Target, an SRCR (scavenger receptor cysteine-rich) domain-containing protein from Deuterostomia: MQHTVILLTVRLVGGQASNEGRIEVYHDGQWGTVCDDYWDDNDASVICRQLGFGSSGTAFGSANFGEGSGEIWYDDVACSGHEANIDECGSRGWGIHNCVHGEDAGVFCSTSTGDDPSTV

Starting binder, a nanobody: QVQLVESGGGLVQAGGSLRLSCAASGIISSLFKIGWYRQAPGKERELVAGIKLDNDYTYYADSVKGRFTISRDNAKNTVYLQMNSLKPEDTAVYYCAANDYRIRYKEYWGQGTQVTVSS

The site lies in the target's loops, where acidic D36, D37, E67, D76 and E103 mix with Y38, S62, R92 and the stretch from N98 to G102. The nanobody meets it with its three binding loops, CDR1 to CDR3, and part of its framework. Numbering is sequential along each chain, with no antibody scheme.

Every structure and every shift in binding here is computed, not measured. Each trial alters the best design so far, called the parent sequence.

## Trial 1: Y59D

Should Y59D, in CDR2, bind worse than the parent sequence?

Result: Yes, it is predicted to bind far worse. The binder's Y59 lies against target V100, G102 and E103 and hydrogen-bonds to E103. With aspartate, no reliable pose emerges, probably because a broad ring gives way to a negative charge beside a glutamate.

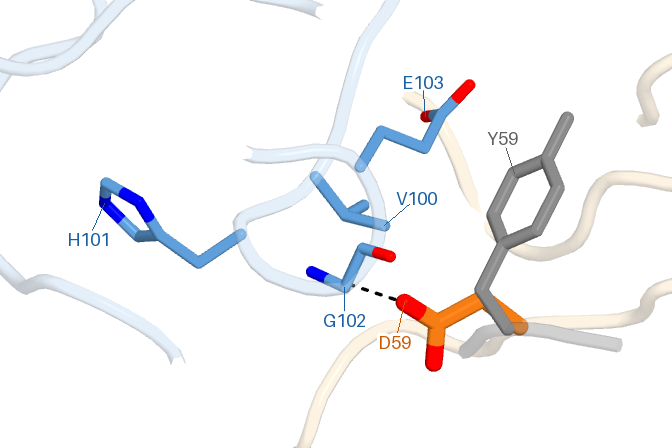
Y59D beside target V100, H101, G102 and E103, with the old side chain gray, the new one orange and target residues blue. The close-ups each come from a single predicted structure, whose polar contacts are dashed; the text counts only contacts that most of the models share.

## Trial 2: Y105W and E107M

How should Y105W with E107M, both in CDR3, rank against the parent sequence?

Result: Far below it in predicted binding. The binder's Y105 rests on target D76, S91 and R92, while its E107 forms a salt bridge with R92 and a hydrogen bond with N98. The variant has no dependable pose. Tryptophan's bulk or the lost charge could be responsible.

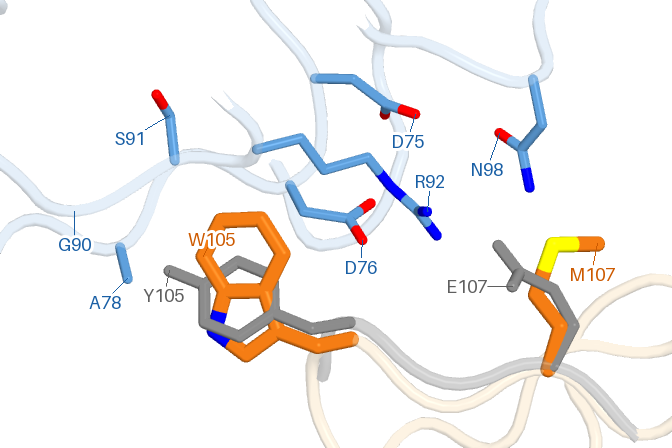
Y105W and E107M, laid onto the parent's pose near target D76, S91, R92 and N98.

## Trial 3: I103V

Does I103V, in CDR3, reduce affinity?

Result: No, computed affinity seems steady. Both residues hydrogen-bond to target Y38 through their backbone, so a slightly shorter side chain presumably costs little. The parent sequence stays.

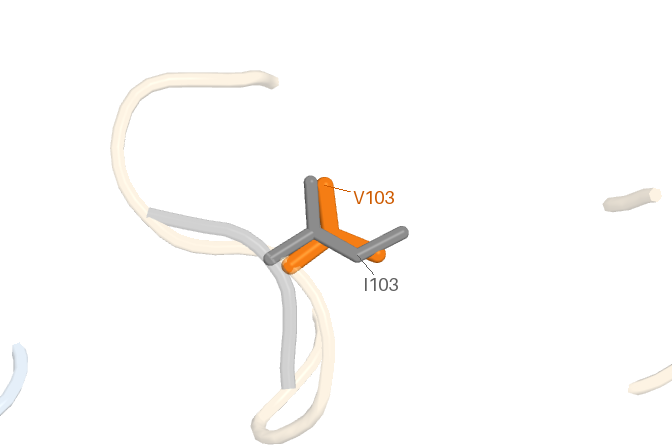
I103V, with no target residue near enough to draw.

## Trial 4: Y59F and D100P

Should Y59F in CDR2, with D100P in CDR3, bind worse than the parent sequence?

Result: No, it is expected to bind better, and both changes carry forward. The binder's F59 still covers target V100, G102 and E103, without the hydrogen bond. Its P100 keeps the backbone bond to target Y38, though its K33 stops packing against target D37. Proline may stiffen the loop, and it removes a negative charge near an acidic surface, but neither change can be credited alone.

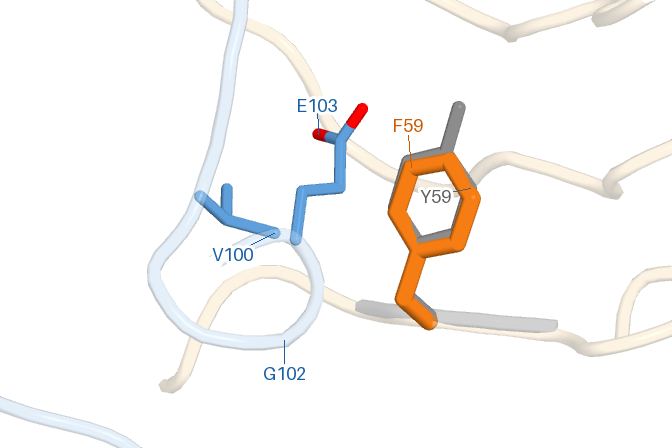
Y59F against target V100, G102 and E103.

## Trial 5: F32K and F59N

Where should F32K in CDR1, with F59N, rank against the parent sequence?

Result: Far below it, by prediction. The binder's F32 leans on target D37 and Y38, and its F59 on the patch around V100. With both rings replaced by polar side chains, no convincing pose is found, which suggests that at least one ring matters.

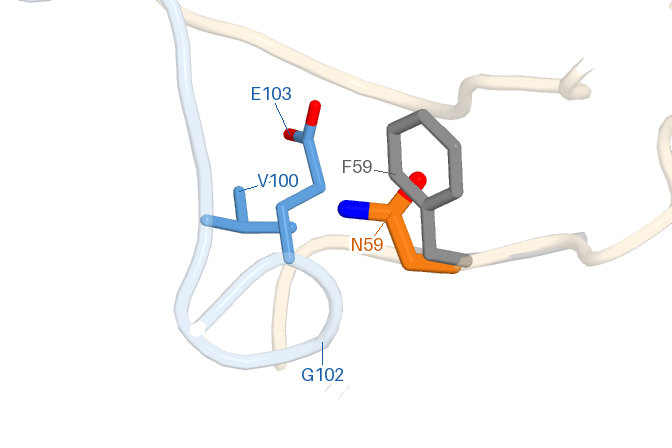
F59N, laid onto the parent's pose by target V100, G102 and E103.

## Trial 6: F59Y and R104H

Does F59Y, with R104H in CDR3, reduce affinity?

Result: Yes, modelled affinity falls sharply. Tyrosine packs as phenylalanine does. Histidine keeps arginine's contacts with target Y38, A78 and V77, except a hydrogen bond to Y38's backbone. Elsewhere, binder F32 leaves target D37, and framework Y37 loses its bond to target N98. These scattered losses, and the lost positive charge, may add up.

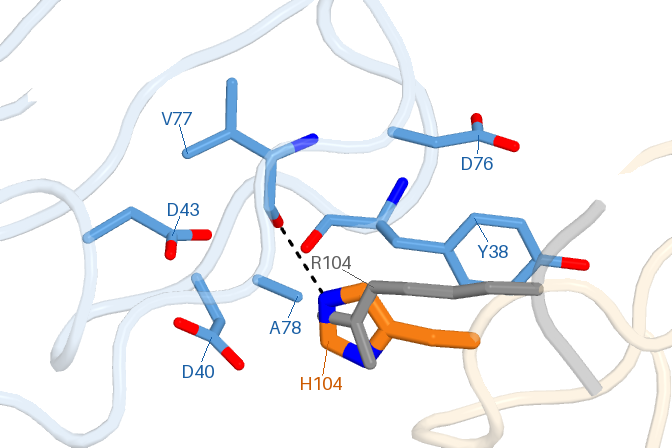
R104H near target Y38, D76, V77 and A78.

## Trial 7: K52Y and Y105Q

Would we expect K52Y in CDR2, with Y105Q, to bind worse than the parent sequence?

Result: Yes, far worse in the prediction. The binder's K52 pairs with target D36 and hydrogen-bonds to S62, while its Y105 lies across target D76, S91 and R92. The variant finds no reliable pose. Tyrosine cannot form the salt bridge and glutamine offers no ring, so either change could explain it.

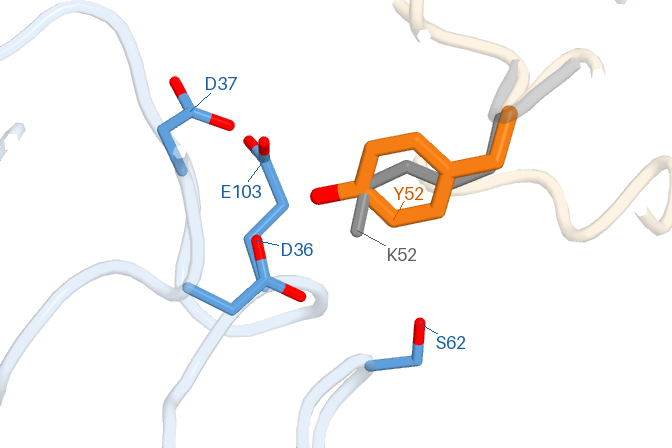
K52Y, laid onto the parent's pose near target D36, D37, S62 and E103.

## Trial 8: F59Y and N99E

How should F59Y, with N99E in CDR3, rank against the parent sequence?

Result: Far below it in computed binding. Packing at binder position 59 is unchanged. The binder's N99 only grazes the target, whereas E99 puts a negative charge near target D37. Repulsion is a plausible cause, though not isolated here. Binder Y37 also loses its bond to target N98, and binder Y105 its packing on S91.

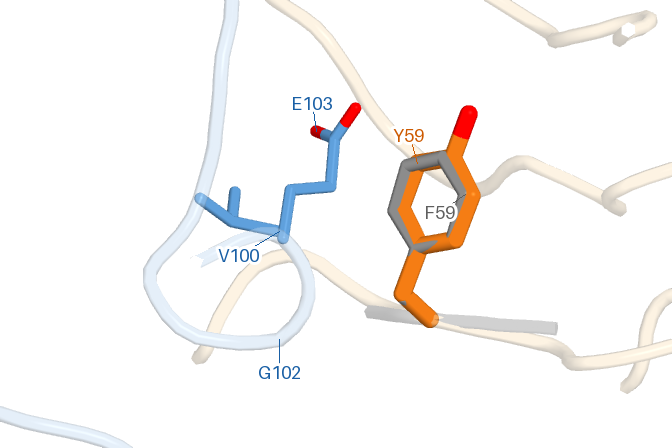
F59Y beside target V100, G102 and E103.

## Trial 9: Y101Q and E107Y

Does Y101Q with E107Y, both in CDR3, lower affinity?

Result: Yes, predicted affinity drops steeply. Binder position 101 only brushes target Y38 with either residue. Tyrosine at 107 gives up the salt bridge to target R92 and the bond to N98 for glancing contacts, making it the likelier culprit. Binder Y105 again slips off target S91.

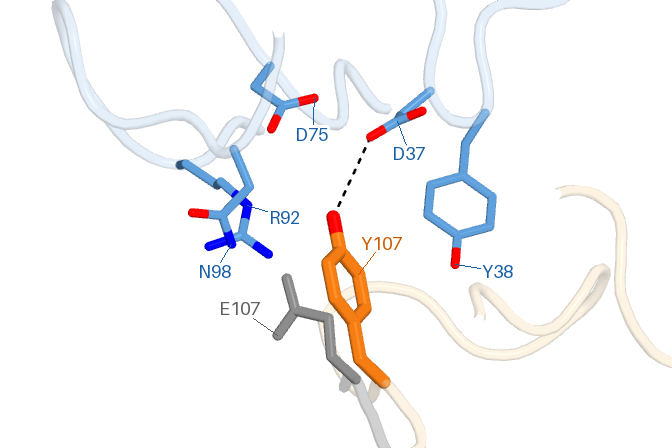
E107Y among target D37, Y38, R92 and N98.

## Trial 10: Y101F and R104H

Should Y101F with R104H bind worse than the parent sequence?

Result: Yes, it is modelled as worse. The binder's F101 makes no lasting contact. Its H104 keeps only the packing on target Y38, losing A78 and the bonds to the Y38 and V77 backbone. Histidine, shorter and mostly neutral, seems a poor substitute for arginine here, although it is not tested alone.

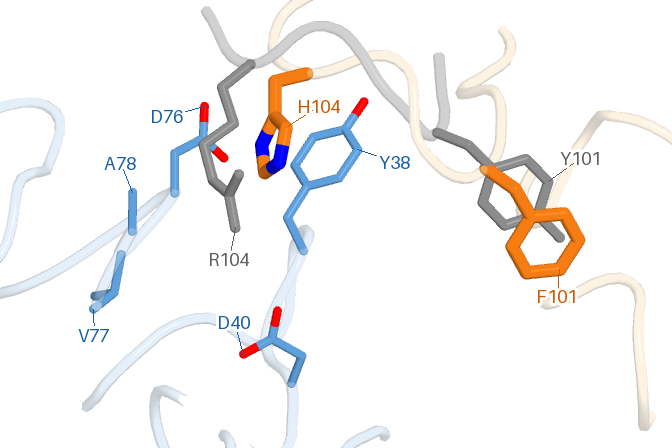
R104H and Y101F near target Y38, V77 and A78.

## Trial 11: P100T

Where should P100T rank against the parent sequence?

Result: Far below it in predicted binding. The binder's P100 bonds to target Y38 through its backbone, and with threonine no trustworthy pose appears. The contacts do not explain this, since aspartate makes that same bond in the starting design. Loop shape may be involved.

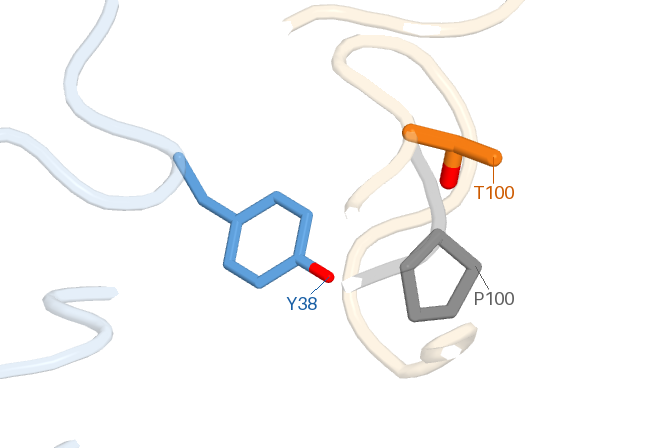
P100T beside target Y38.

## Trial 12: I103R

Does I103R reduce affinity?

Result: No, computed affinity rises, and this becomes the parent sequence. Isoleucine offers only a backbone bond to target Y38. Arginine hydrogen-bonds to the backbone of target Y38 and V77 and packs against Y38 and A78, taking over packing from the binder's R104. Binder F32 loses contact with target D37. A long, positive hydrogen-bond donor appears to suit this acidic neighbourhood.

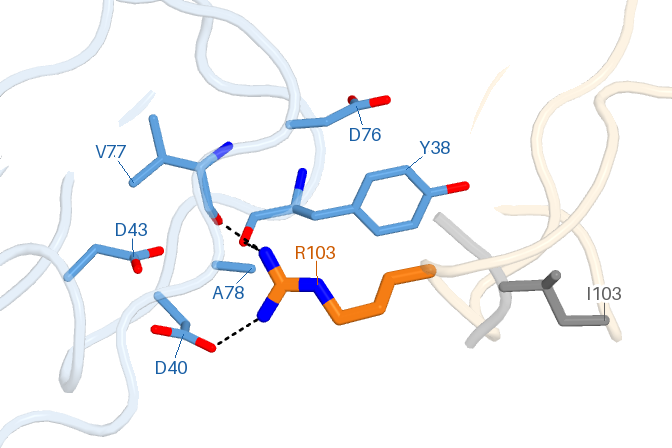
I103R near target Y38, D76, V77 and A78.

## Trial 13: F32Y and F59L

Would F32Y with F59L be expected to bind worse than the parent sequence?

Result: Yes, the prediction is far worse. The binder's Y32 stays on target Y38 and gains a hydrogen bond to D37. However, its L59 no longer reaches target V100, and framework L47 comes away from target N98. Leucine may cover this patch less well than a flat ring, though the change at 32 could contribute.

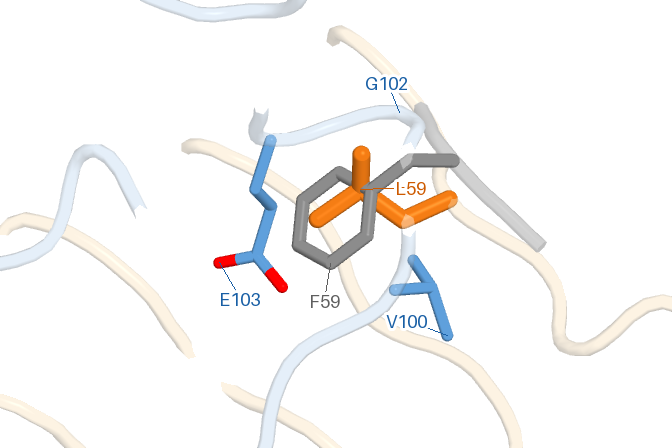
F59L by target V100, G102 and E103.

## Trial 14: Y57S and E107N

How should Y57S in CDR2, with E107N, rank against the parent sequence?

Result: Far below it in modelled binding, with no settled pose. The binder's Y57 packs on target S62 and bonds to the backbone of S62 and G102. Serine is probably too short for that, and asparagine at 107 cannot form a salt bridge with target R92. Either loss could matter.

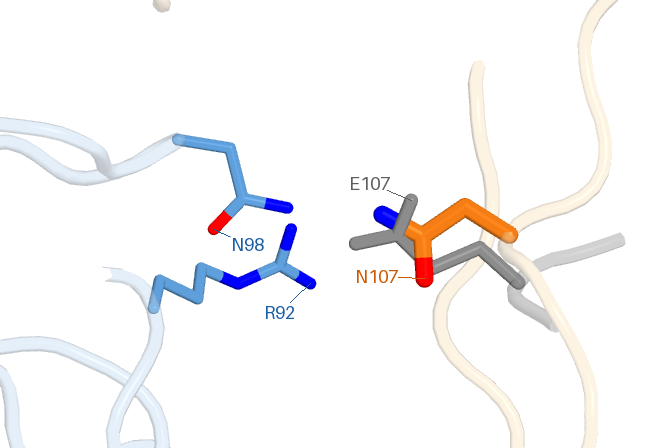
E107N beside target R92 and N98.

## Trial 15: N99K and Y101R

Does N99K with Y101R lower affinity?

Result: No, predicted affinity increases, and both changes join the parent sequence. Where asparagine hardly meets the target, the binder's K99 packs against target D37 and Y38 and forms salt bridges with D37 and D76, despite sitting near positive R92. The binder's R101, like the tyrosine before it, only skims Y38. The contacts point to lysine, although arginine's extra charge may help too.

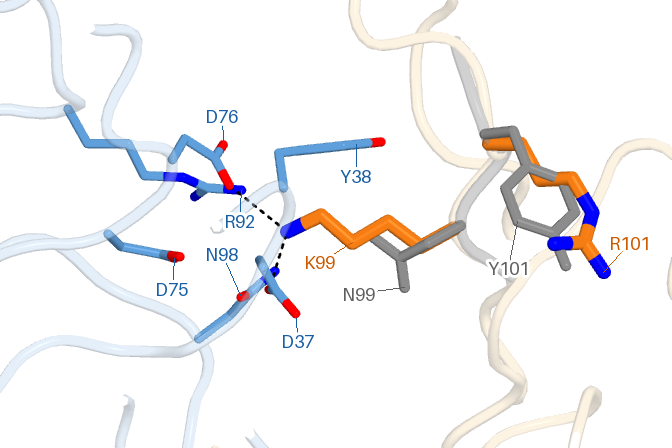
N99K and Y101R near target D37, Y38, D76 and R92.

## Trial 16: K52R and R103I

Should K52R with R103I bind worse than the parent sequence?

Result: Yes, it is computed to bind far worse. The binder's R52 keeps the bond to target S62 but loses the salt bridge to D36, so charge alone seems insufficient there. Its I103 touches target Y38 and D76 but lacks arginine's bonds to the backbone of Y38, D76 and V77.

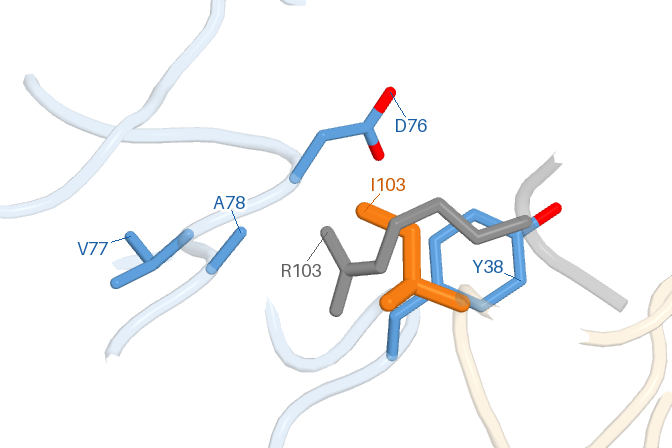
R103I near target Y38, D76, V77 and A78.

## Trial 17: F32Y and Y57T

Where should F32Y with Y57T rank against the parent sequence?

Result: Below it in predicted binding. The binder's Y32 trades packing on target D37 and Y38 for a hydrogen bond to D37. Its T57 scarcely reaches target S62 and loses the backbone bonds to S62 and G102, while binder Y37 loses its bond to target N98. One new hydrogen bond apparently cannot repay these losses.

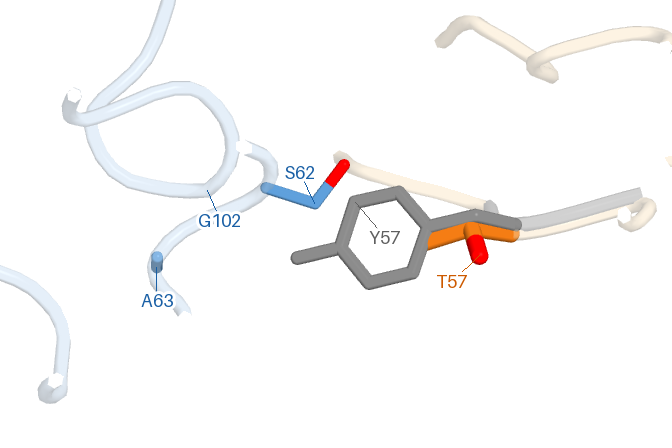
Y57T near target S62, A63 and G102.

## Trial 18: K99R and R103I

Does K99R with R103I reduce affinity?

Result: Yes, modelled affinity decreases. The binder's R99 retains the salt bridges to target D37 and D76 and adds a bond to N98, though it stops packing on D37. Its I103 merely rests on target Y38. The lost hydrogen bonds at 103 are the likelier cause, consistent with trial 12.

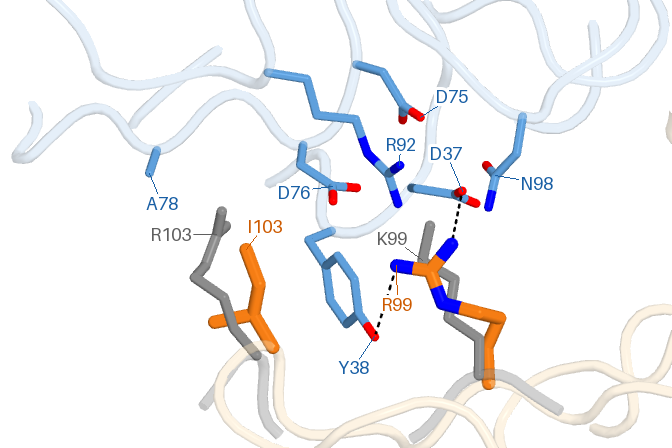
K99R and R103I among target D37, Y38, D76, A78 and N98.

## What the target wants

The best design comes from trial 15 and carries Y59F, N99K, D100P, Y101R and I103R. It is predicted to bind far better than the start, with a confidently modelled interface.

Final sequence: QVQLVESGGGLVQAGGSLRLSCAASGIISSLFKIGWYRQAPGKERELVAGIKLDNDYTFYADSVKGRFTISRDNAKNTVYLQMNSLKPEDTAVYYCAAKPRRRRYKEYWGQGTQVTVSS

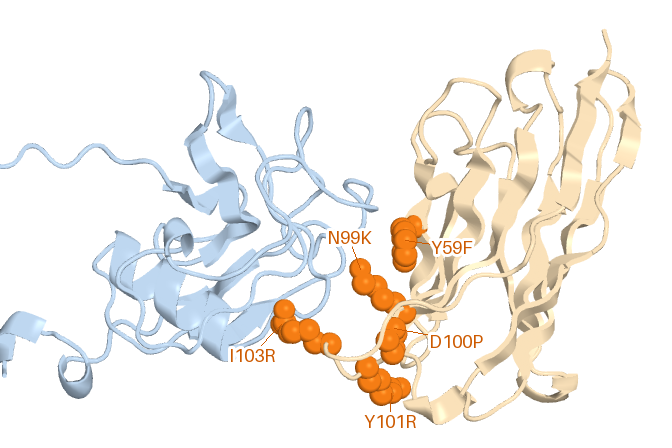
The final complex, with the target pale blue, the binder pale orange and side chains differing from the start as orange spheres.

The predictions favor positive side chains placed against the target's acids: binder K33 with D37 and E103, K52 with D36, K65 with E67, and K99 with D37 and D76. They favor arginine at binder 103, reaching the target's backbone at Y38, D76 and V77, and proline over threonine at 100. Binder E107 supplies the opposite charge for target R92.

Around these pairs, the predictions favor aromatic rings: binder F32 on target D37 and Y38, Y57 on S62 and G102, and F59 on V100, G102 and E103. Framework Y37 and L47, never varied, hold the target around N98.

The models argue against an acid at binder 59 or 99, small side chains at 57 or 59, neutral ones at 107, and replacing K52, R104 or Y105. Most of these warnings come from paired changes, so they are less certain than the single-change predictions against Y59D and P100T and in favor of I103R.